Interviewer: The chemistry of this site pulls in several directions. The target is a DapH/DapD/GlmU-related protein from Actinomycetes, and the patch in question mixes acids (D17, D54, E72, D85, E107), arginines (R84, R98) and greasy or flat surface around V51, P87, V90, P99 and V102. A binder has to answer each charge with its opposite and still lie snugly on the rest. The binder is a nanobody, and numbering runs straight along each chain.
Target sequence: MNFDALFLDTNTVTLGDSVQVGSRVQFVTPIHPIDDVEMRAAGWERSAPIVVGDNVWIAAGVTVCAGVTIGENSVIGSGSVVTRDIPANVLAVGTPCRPVRVLHQPEEPGNPTLGA
Starting nanobody: QVQLVETGGGLVQAGGSLRLSCAASGNTSSINQMGWYRQAPGKQRELVAAITRGGDAGYADSVQGRFTISRDNAKNAVYLQMNSLTPEDTAVYFCNARRPMRSRGERAENYWGQGTQVTVSS

Co-folded model of the target and the binder:
């Protein structure tokens, strides 16, 4: 083993305020190179952080992949696999997870005070 | 600091089309989402469409199928093609850019344009 190498590549899962995480949700920070067969054969491994914004609901059975940011107020439907960033204020579902619609968020006071 | 400038608003007859443009300038390197909001008189501001740097887009139900958001990452620009307009689409449309939260010490930031008026006459 090389515990020192894994420790130096440690990455975080950062959750904002009021995040709800369903059962069996997985946050997966390791990355293996997909397109570089030689690096993968050599055992190359990196990691990338995951960030979940405020007031996100991640439903049961979701997998969130390395390097993903889920924007605030969004909802991730059950069983989804989140491989790319999700915009704020959307419902997103699927494998791979994609936005399906925007959500009405009356508590989004980052309100454009006109000209702010 | 990010500056957003909208263009393309105006007066159009019902059934017509408009294309809004928004150019971002300043410190744009960490912006991962751009979008359009609108606010009609006497109504709450609502998110109309959002798109990530990767091109994944979401739309409000009221505009799905009629509006298309797109972005040009090289120009730091976002566009809203609005087709089949109705008087209910009359609003001030605001460009939005979001810098995501990176840590609890670096919270999400929103930047807004001045807004551009869209008026759809019957």
């Amino acid at each position: 083993m090389n515990f020192d190498a894994l420790f130096l590549d440690t990455n975080t899962v950062t959750l904002g305020d009021s995040v709800q995480v369903g059962s069996r949700v997985q946050f997966v920070t390791p990355i293996h190179p997909i397109d570089d067969v030689e690096m993968r054969a050599a055992g190359w491994e990196r990691s990338a952080p995951i960030v979940v914004g405020d007031n996100v609901w991640i439903a049961a059975g979701v997998t969130v992949c390395a390097g993903v940011t889920i924007g605030e107020n969004s909802v991730i439907g059950s069983g989804s696999v989140v491989t790319r960033d999700i915009p704020a204020n959307v419902l997103a579902v699927g494998t791979p997870c994609r936005p399906v619609r925007v959500l009405h968020q009356p508590e989004e006071p980052g309100n454009p005070t006109l000209g702010a | 600091q990010v500056q957003l400038v909208e263009t393309g608003g105006g007066l159009v007859q019902a059934g017509g089309s408009l294309r809004l443009s928004c150019a971002a300038s300043g410190n744009t390197s960490s912006i991962n989402q751009m979008g359009w909001y609108r606010q009609a008189p006497g109504k709450q501001r609502e998110l109309v469409a959002a798109i990530t740097r990767g091109g994944d887009a979401g739309y409000a139900d009221s505009v799905q199928g009629r509006f298309t958001i797109s972005r040009d990452n090289a120009k730091n620009a976002v566009y809203l093609q609005m087709n089949s307009l109705t008087p209910e689409d009359t609003a001030v449309y605001f460009c939005n850019a979001r810098r995501p939260m990176r840590s609890r010490g670096e919270r999400a930031e929103n930047y807004w344009g001045q807004g551009t008026q869209v008026t759809v006459s019957s």
What are the judgments based on?

Designer: On computation, not measurement. The structures are modelled, and any change in binding is inferred from how well a structure prediction model rates each variant's interface. Whether any of these nanobodies really binds is unknown.

Interviewer: Start with T52F+D56Q+R107K, two mutations in CDR2 and one in CDR3. Is this variant going to bind the target worse?

Designer: Yes, much worse, by the prediction. In the starting design, T52 rests on the target's P87, D56 forms salt bridges with the target's R84 and R98 and touches P99, and R107 pairs with D17 and D54. With all three changed, the model finds no docking it trusts. Losing D56's negative charge beside two arginines may contribute, but the mutations can't be separated here. The starting design remains the current lead.

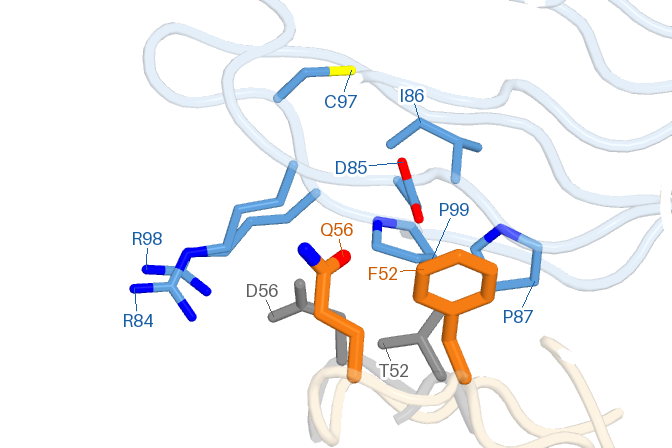
Close-up of T52F and D56Q, with the old side chains in gray, the new ones in orange and target residues, including R84, P87, R98 and P99, in blue. Dashes in these pictures mark polar contacts in a single prediction; the discussion ignores those that don't recur across predictions.

Interviewer: How would binding to the target shift if the binder took on A57W, also in CDR2?

Designer: It would probably weaken a great deal. A57 only grazes the target's P99, and with W57 the predicted docking falls apart. A likely reason is bulk: tryptophan is far larger than alanine. The lead is unchanged.

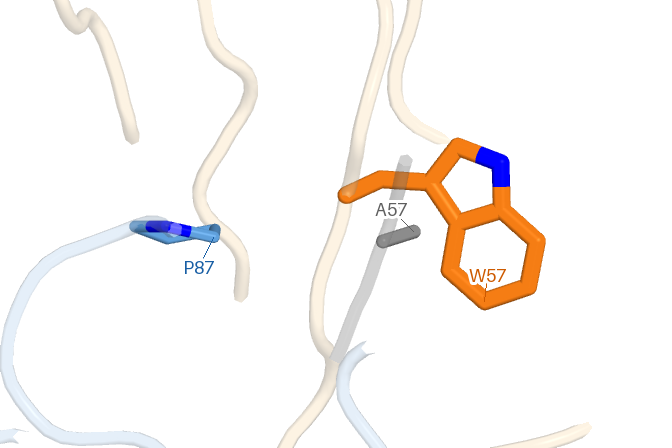
Close-up of A57W near the target's P87.

Interviewer: Assume N32K were introduced in CDR1. Is binding to the target predicted to drop?

Designer: No, it's predicted to rise. N32 makes only slight contact with the target's T69 and D85. K32 hydrogen-bonds to T69 and forms a salt bridge with D85, and a positive charge plausibly suits that acid. N32K is carried forward into the lead.

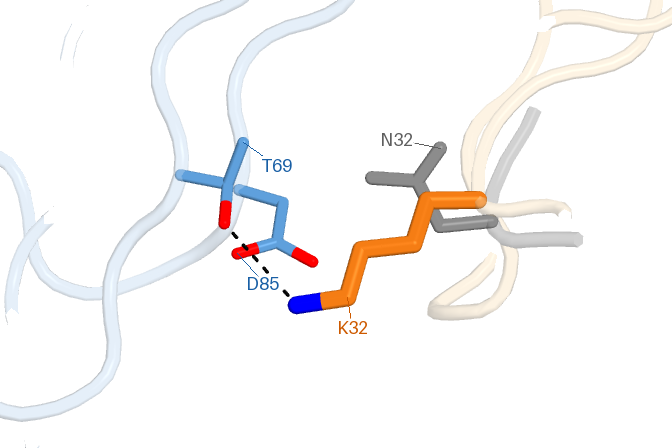
Close-up of N32K beside the target's T69 and D85.

Interviewer: Next door in CDR1, is the Q33L variant going to bind the target worse?

Designer: Yes, far worse, as modelled. Q33 packs against P87 and A88, and its side chain hydrogen-bonds to the backbone of A88. The model can't place the L33 variant with confidence. Leucine is greasy enough for the proline but can't make that hydrogen bond, which may be the cost. Q33 stays.

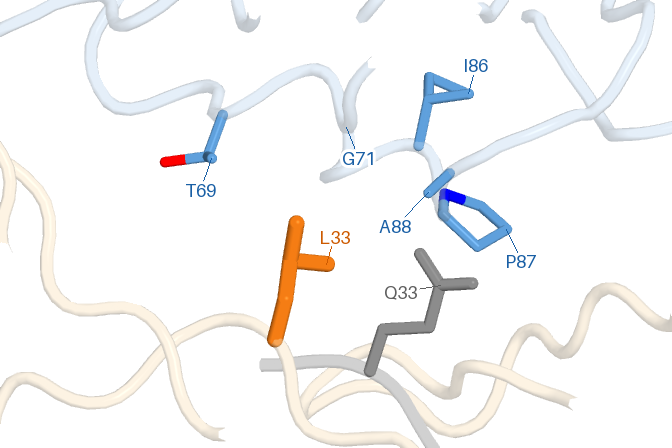
Close-up of Q33L near the target's P87 and A88.

Interviewer: How would binding to the target shift with K32S+Q33V+M101N, which spans CDR1 and CDR3?

Designer: It would likely weaken sharply. The lead's K32 holds T69 and D85, Q33 holds P87 and A88, and M101 packs on the target's G16 and V51. The variant has no reliable predicted docking. It gives up a charge, a hydrogen-bonding side chain and a greasy one together, so no single mutation can be blamed. The lead keeps all three residues.

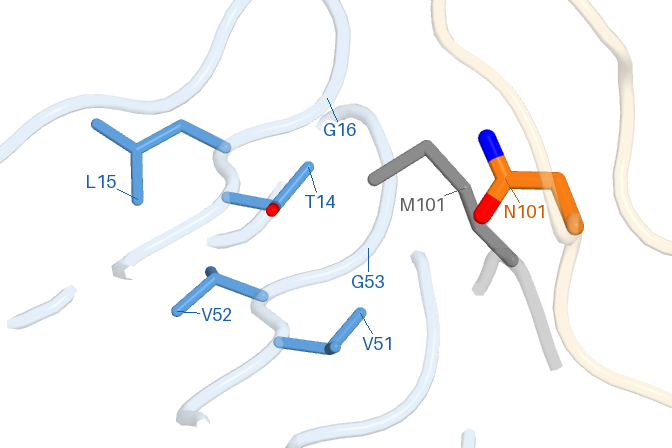
Close-up of M101N, with the variant laid onto the earlier design's pose, near target residues including G16 and V51.

Interviewer: Assume R104L were introduced in CDR3. Is binding to the target predicted to drop?

Designer: Yes, predicted to drop, though the docking survives. R104 forms a salt bridge with D17, and its side chain hydrogen-bonds to the backbone of L15. L104 packs on T14 instead. Leucine has no charge to offer D17, which probably explains the loss. R104 stays.

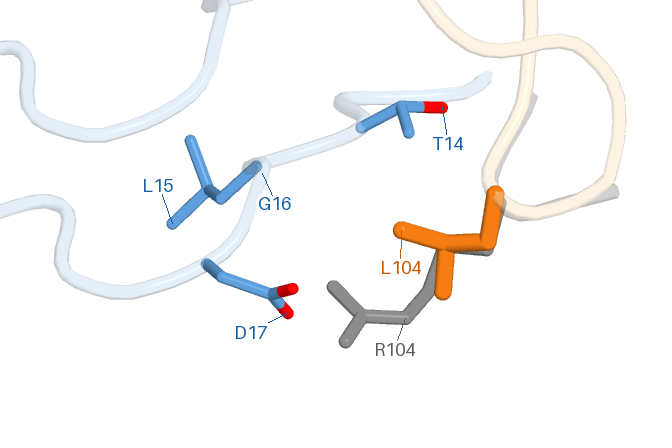
Close-up of R104L near the target's T14, L15, G16 and D17.

Interviewer: Is the G58S+R98H+R104Y+N110D variant, one CDR2 and three CDR3 mutations, going to bind the target worse?

Designer: Yes, far worse, the model suggests. G58 lightly touches P99 and V102, and N110 does the same to E72. The binder's R98 pairs with E72 and E108 and packs on A88, while R104 pairs with D17. None of these contacts can be relied on in the variant. Putting D110 near the acidic E72 looks unhelpful, but four mutations share the result. The lead stands.

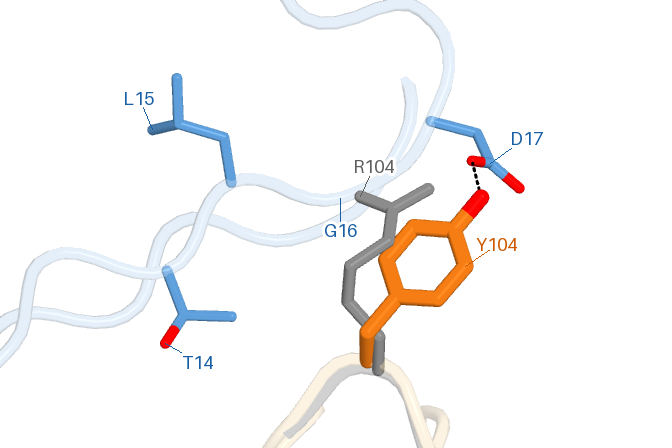
Close-up of R104Y near the target's T14, L15, G16 and D17.

Interviewer: Back to CDR2. How would binding to the target shift if the binder took on A57L?

Designer: It would probably weaken a lot. A57's light touch on P99 gives way to a variant with no dependable pose. Leucine is smaller than tryptophan but still bulkier than alanine, so size again seems the likeliest problem. A57 stays.

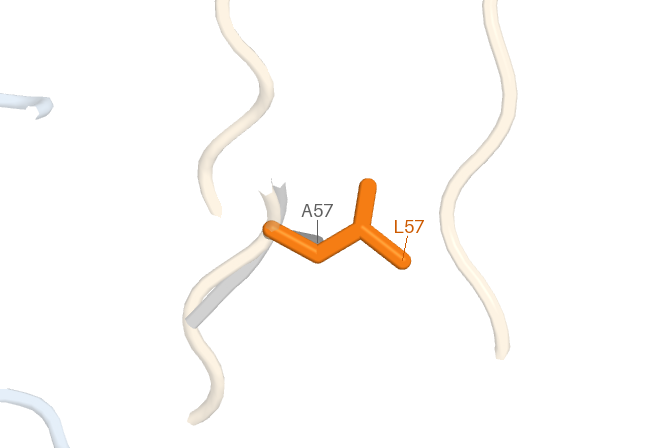
Close-up of A57L, with no target residue close enough to be drawn.

Interviewer: Assume Q33D were introduced in CDR1. Is binding to the target predicted to drop?

Designer: No, it's predicted to rise. D33 still packs on P87 and its side chain still hydrogen-bonds to the backbone of A88, though the packing on A88 itself goes. The listed contacts don't explain the gain; they show only that aspartate, unlike leucine, can keep the hydrogen bond. Q33D joins N32K in the current lead.

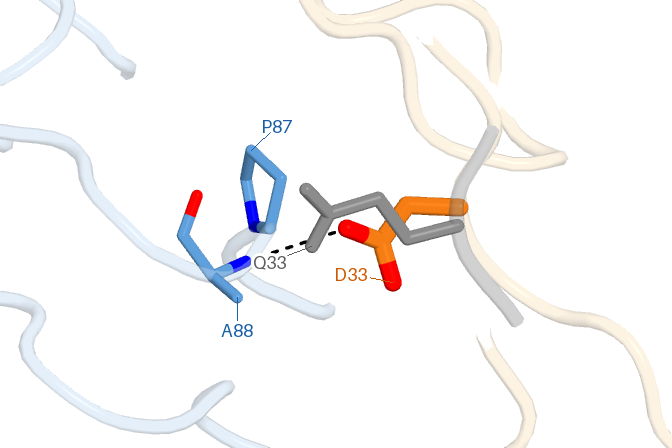
Close-up of Q33D beside the target's P87 and A88.

Interviewer: Is the R107K variant, a like-for-like charge swap in CDR3, going to bind the target worse?

Designer: No, about equally, by the prediction. K107 keeps both salt bridges, to D17 and D54, as its positive charge would allow. Elsewhere, M101 loses its packing on V51 and R104 its salt bridge with D17. With no clear gain, the lead keeps R107.

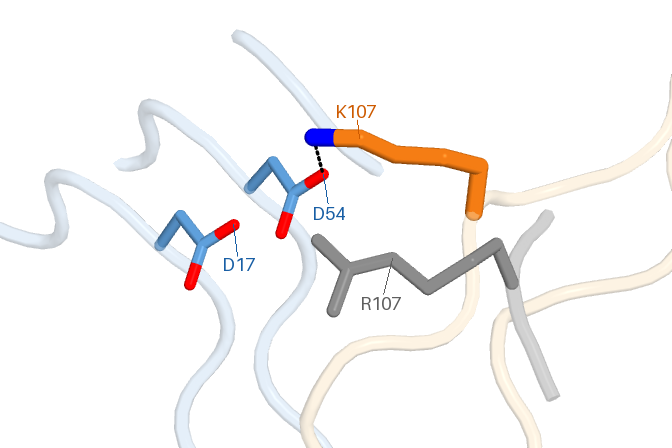
Close-up of R107K, with the old binder laid onto the new pose, beside the target's D17 and D54.

Interviewer: How would binding to the target shift with R98T in the binder's CDR3?

Designer: It would likely weaken severely. The binder's R98 forms a salt bridge with E72 and packs on E72 and A88; T98 has no lasting contact with the target. Threonine is short and uncharged, so E72 probably loses its partner. R98 stays.

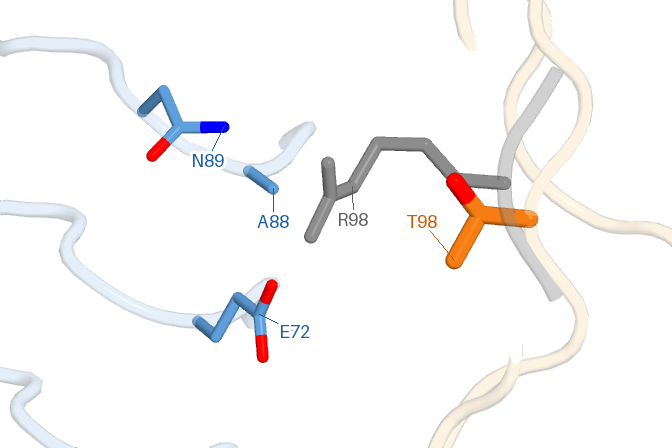
Close-up of the binder's R98T near the target's E72, A88 and N89.

Interviewer: Assume K32G+M101P+N110Y were introduced, one in CDR1 and two in CDR3. Is binding to the target predicted to drop?

Designer: Yes, predicted to drop steeply. K32's salt bridge with D85 and M101's packing on G16 and V51 both vanish. Y110 does gain hydrogen bonds to E72 and N89, where N110 had only brushed E72. But the whole pose shifts, and R107 loses D17 and D54. The new tyrosine contacts evidently don't make up for that, and the blame can't be divided. The lead is unchanged.

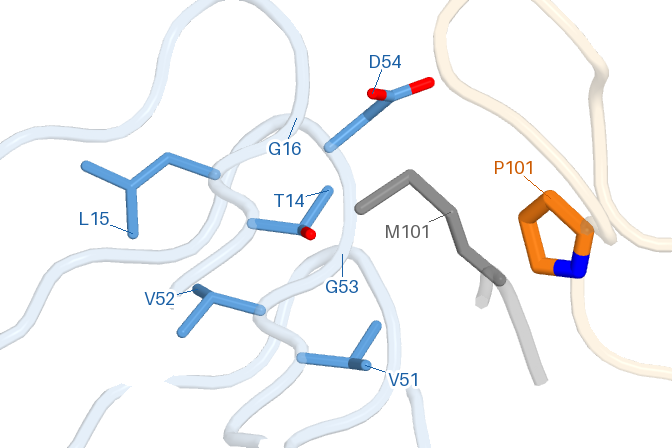
Close-up of M101P near target residues including G16, V51 and D54.

Interviewer: Is the T52K variant, in CDR2, going to bind the target worse?

Designer: Yes, far worse, as predicted. T52 packs on P87, and K52 leaves the model without a credible docking. A long, charged side chain is probably a poor replacement for a small one against a proline. T52 stays.

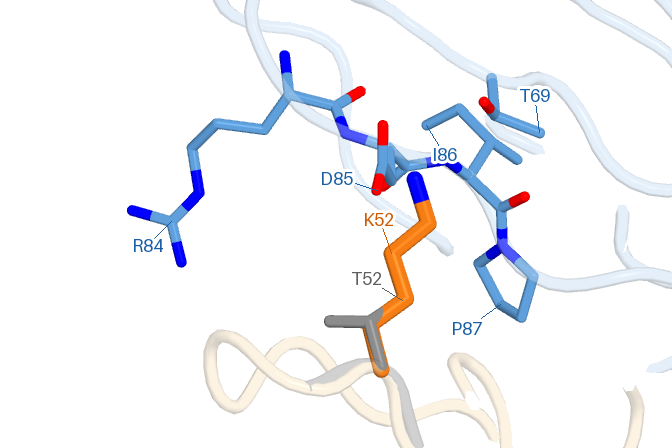
Close-up of T52K, with the variant laid onto the earlier design's pose, near the target's R84, D85 and P87.

Interviewer: How would binding to the target shift with G58A+R102T+R107K+N110Y, one CDR2 mutation and three in CDR3?

Designer: It would probably strengthen. A58 packs on V90 and R101, where G58 only skimmed P99 and V102. Y110 hydrogen-bonds to E72 and packs on it. K107 keeps D17 and D54, and T102 still makes only faint contact. M101 also reaches T14 and G53, while D33 loses its hydrogen bond to A88 and R104 its contacts with L15 and D17. The added packing may outweigh those losses, but no one mutation earns the credit. All four enter the lead.

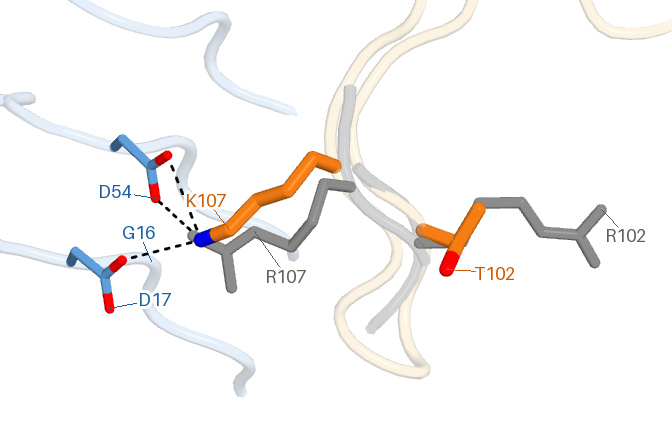
Close-up of R102T and R107K near the target's G16, D17 and D54.

Interviewer: Assume D56Y were introduced in CDR2. Is binding to the target predicted to drop?

Designer: Yes, predicted to drop. D56 bridges to R84 and the target's R98 and packs on P99. Y56 still packs on all three, but both salt bridges are gone. Contact without the negative charge seems not to be enough beside two arginines. D56 stays.

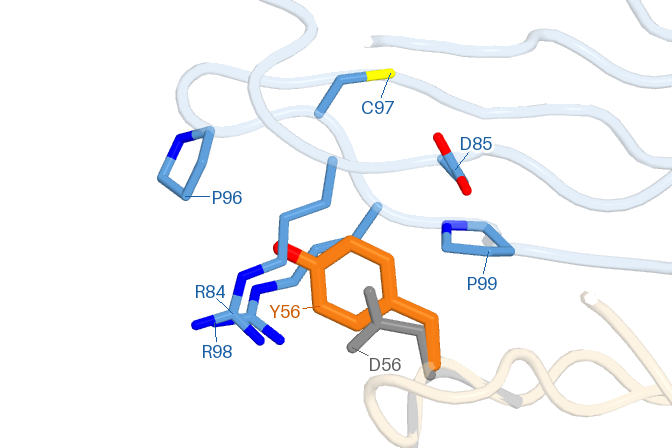
Close-up of D56Y beside the target's R84, R98 and P99.

Interviewer: Is the K32G+G54D+S103L variant, with one mutation in each CDR, going to bind the target worse?

Designer: No, better, the model predicts. G32 gives up the salt bridge with D85. D54, on the binder, forms one with R84, which G54 barely met. L103 keeps its backbone hydrogen bond to T14 and its packing on P49, and adds V51. Framework residue Q44 also gains a hydrogen bond to E107. A fresh charge pair and more greasy packing plausibly offset the loss at position 32, though the three can't be ranked. All are carried forward.

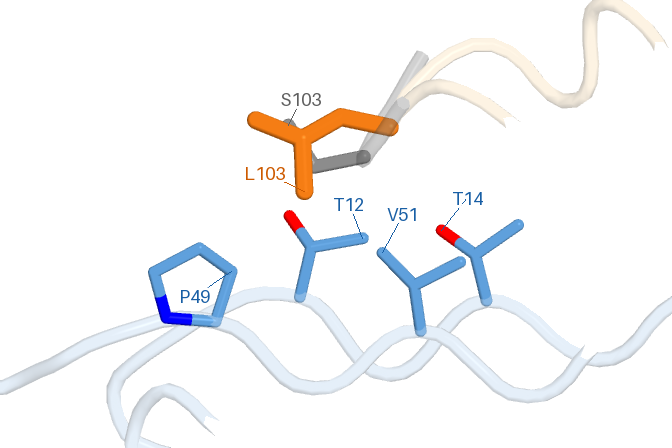
Close-up of S103L near the target's T14, P49 and V51.

Interviewer: How would binding to the target shift if the binder took on R98S?

Designer: It would likely weaken. S98 loses the salt bridge with E72 and the packing on A88, and Q44 lets go of E107. D33 regains its hydrogen bond to the A88 backbone, but the binder's D54 now sits near the target's D85, like charge to like. Serine, short and neutral, probably leaves E72 unanswered. R98 stays.

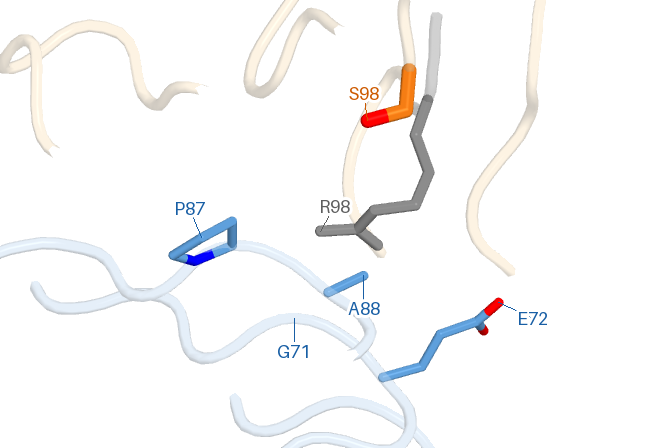
Close-up of the binder's R98S near the target's E72, P87 and A88.

Interviewer: Assume T52N+A57M+A58Y+K107Y were introduced, three in CDR2 and one in CDR3. Is binding to the target predicted to drop?

Designer: Yes, predicted to drop dramatically, with no trustworthy docking left. T52 had packed on P87, A58 on V90 and R101, and K107 had paired with D17 and D54, while A57 only grazed P99. Added bulk and a lost positive charge may both hurt, but the mutations arrive together. None is kept.

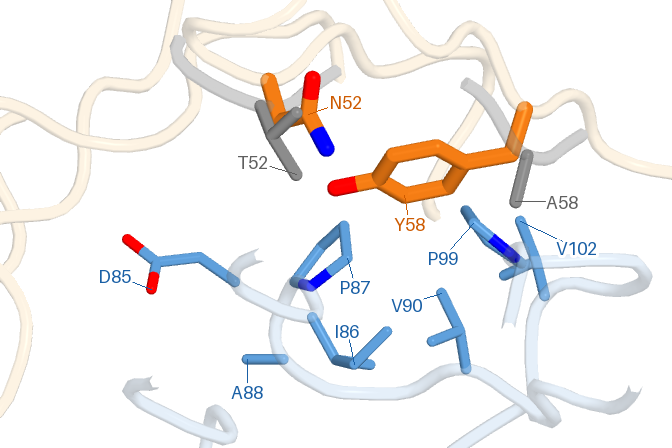
Close-up of T52N and A58Y near target residues including P87, V90 and V102.

Interviewer: So which design ends up on top?

Designer: The lead that took in K32G+G54D+S103L. Against the start it carries N32G, Q33D, G54D, G58A, R102T, S103L, R107K and N110Y, and it is predicted to bind far better.
Final nanobody: QVQLVETGGGLVQAGGSLRLSCAASGNTSSIGDMGWYRQAPGKQRELVAAITRDGDAAYADSVQGRFTISRDNAKNAVYLQMNSLTPEDTAVYFCNARRPMTLRGEKAEYYWGQGTQVTVSS

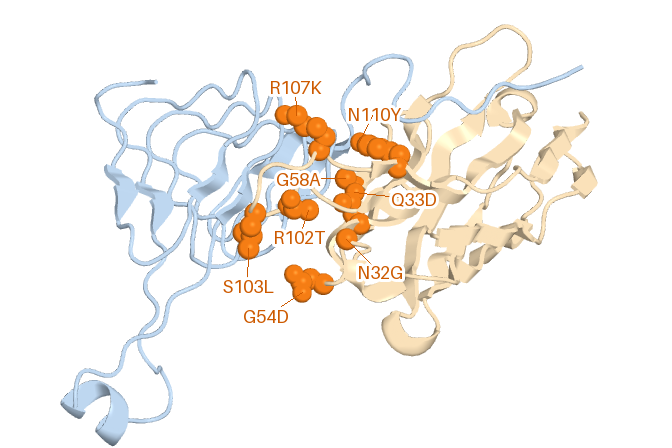
The whole final complex, with the target in pale blue, the binder in pale orange and the side chains that differ from the start as orange spheres.

Interviewer: What does this target want from a binder?

Designer: The predictions favor opposite charges in a few fixed places. Position 98 wants arginine for E72: serine and threonine each fail alone. Position 56 wants aspartate for R84 and the target's R98, since tyrosine keeps the contact but loses ground. Position 107 wants a positive charge for D17 and D54, and lysine and arginine serve about equally well. Aspartate at 54 adds a partner for R84 in a variant that improves, though its own share is unknown.

Small residues suit CDR2 where it lies close to the target. Keep alanine at 57, where tryptophan and leucine each fail alone, and threonine at 52, where lysine does. Alanine at 58 looks favorable, but only as part of a group.

In CDR1, position 33 favors aspartate and rejects leucine. Lysine at 32 helps when introduced alone, yet glycine is tolerated there once other contacts change. In CDR3, methionine at 101 and leucine at 103 supply greasy packing around V51, and tyrosine at 110 can engage E72, though it can't rescue a variant whose pose shifts. Arginine at 104 matters in the early lead, but its contacts with D17 later disappear without harm to the overall prediction.

What to avoid is bulk at 57, and neutral side chains where the target presents a charge that the binder already answers.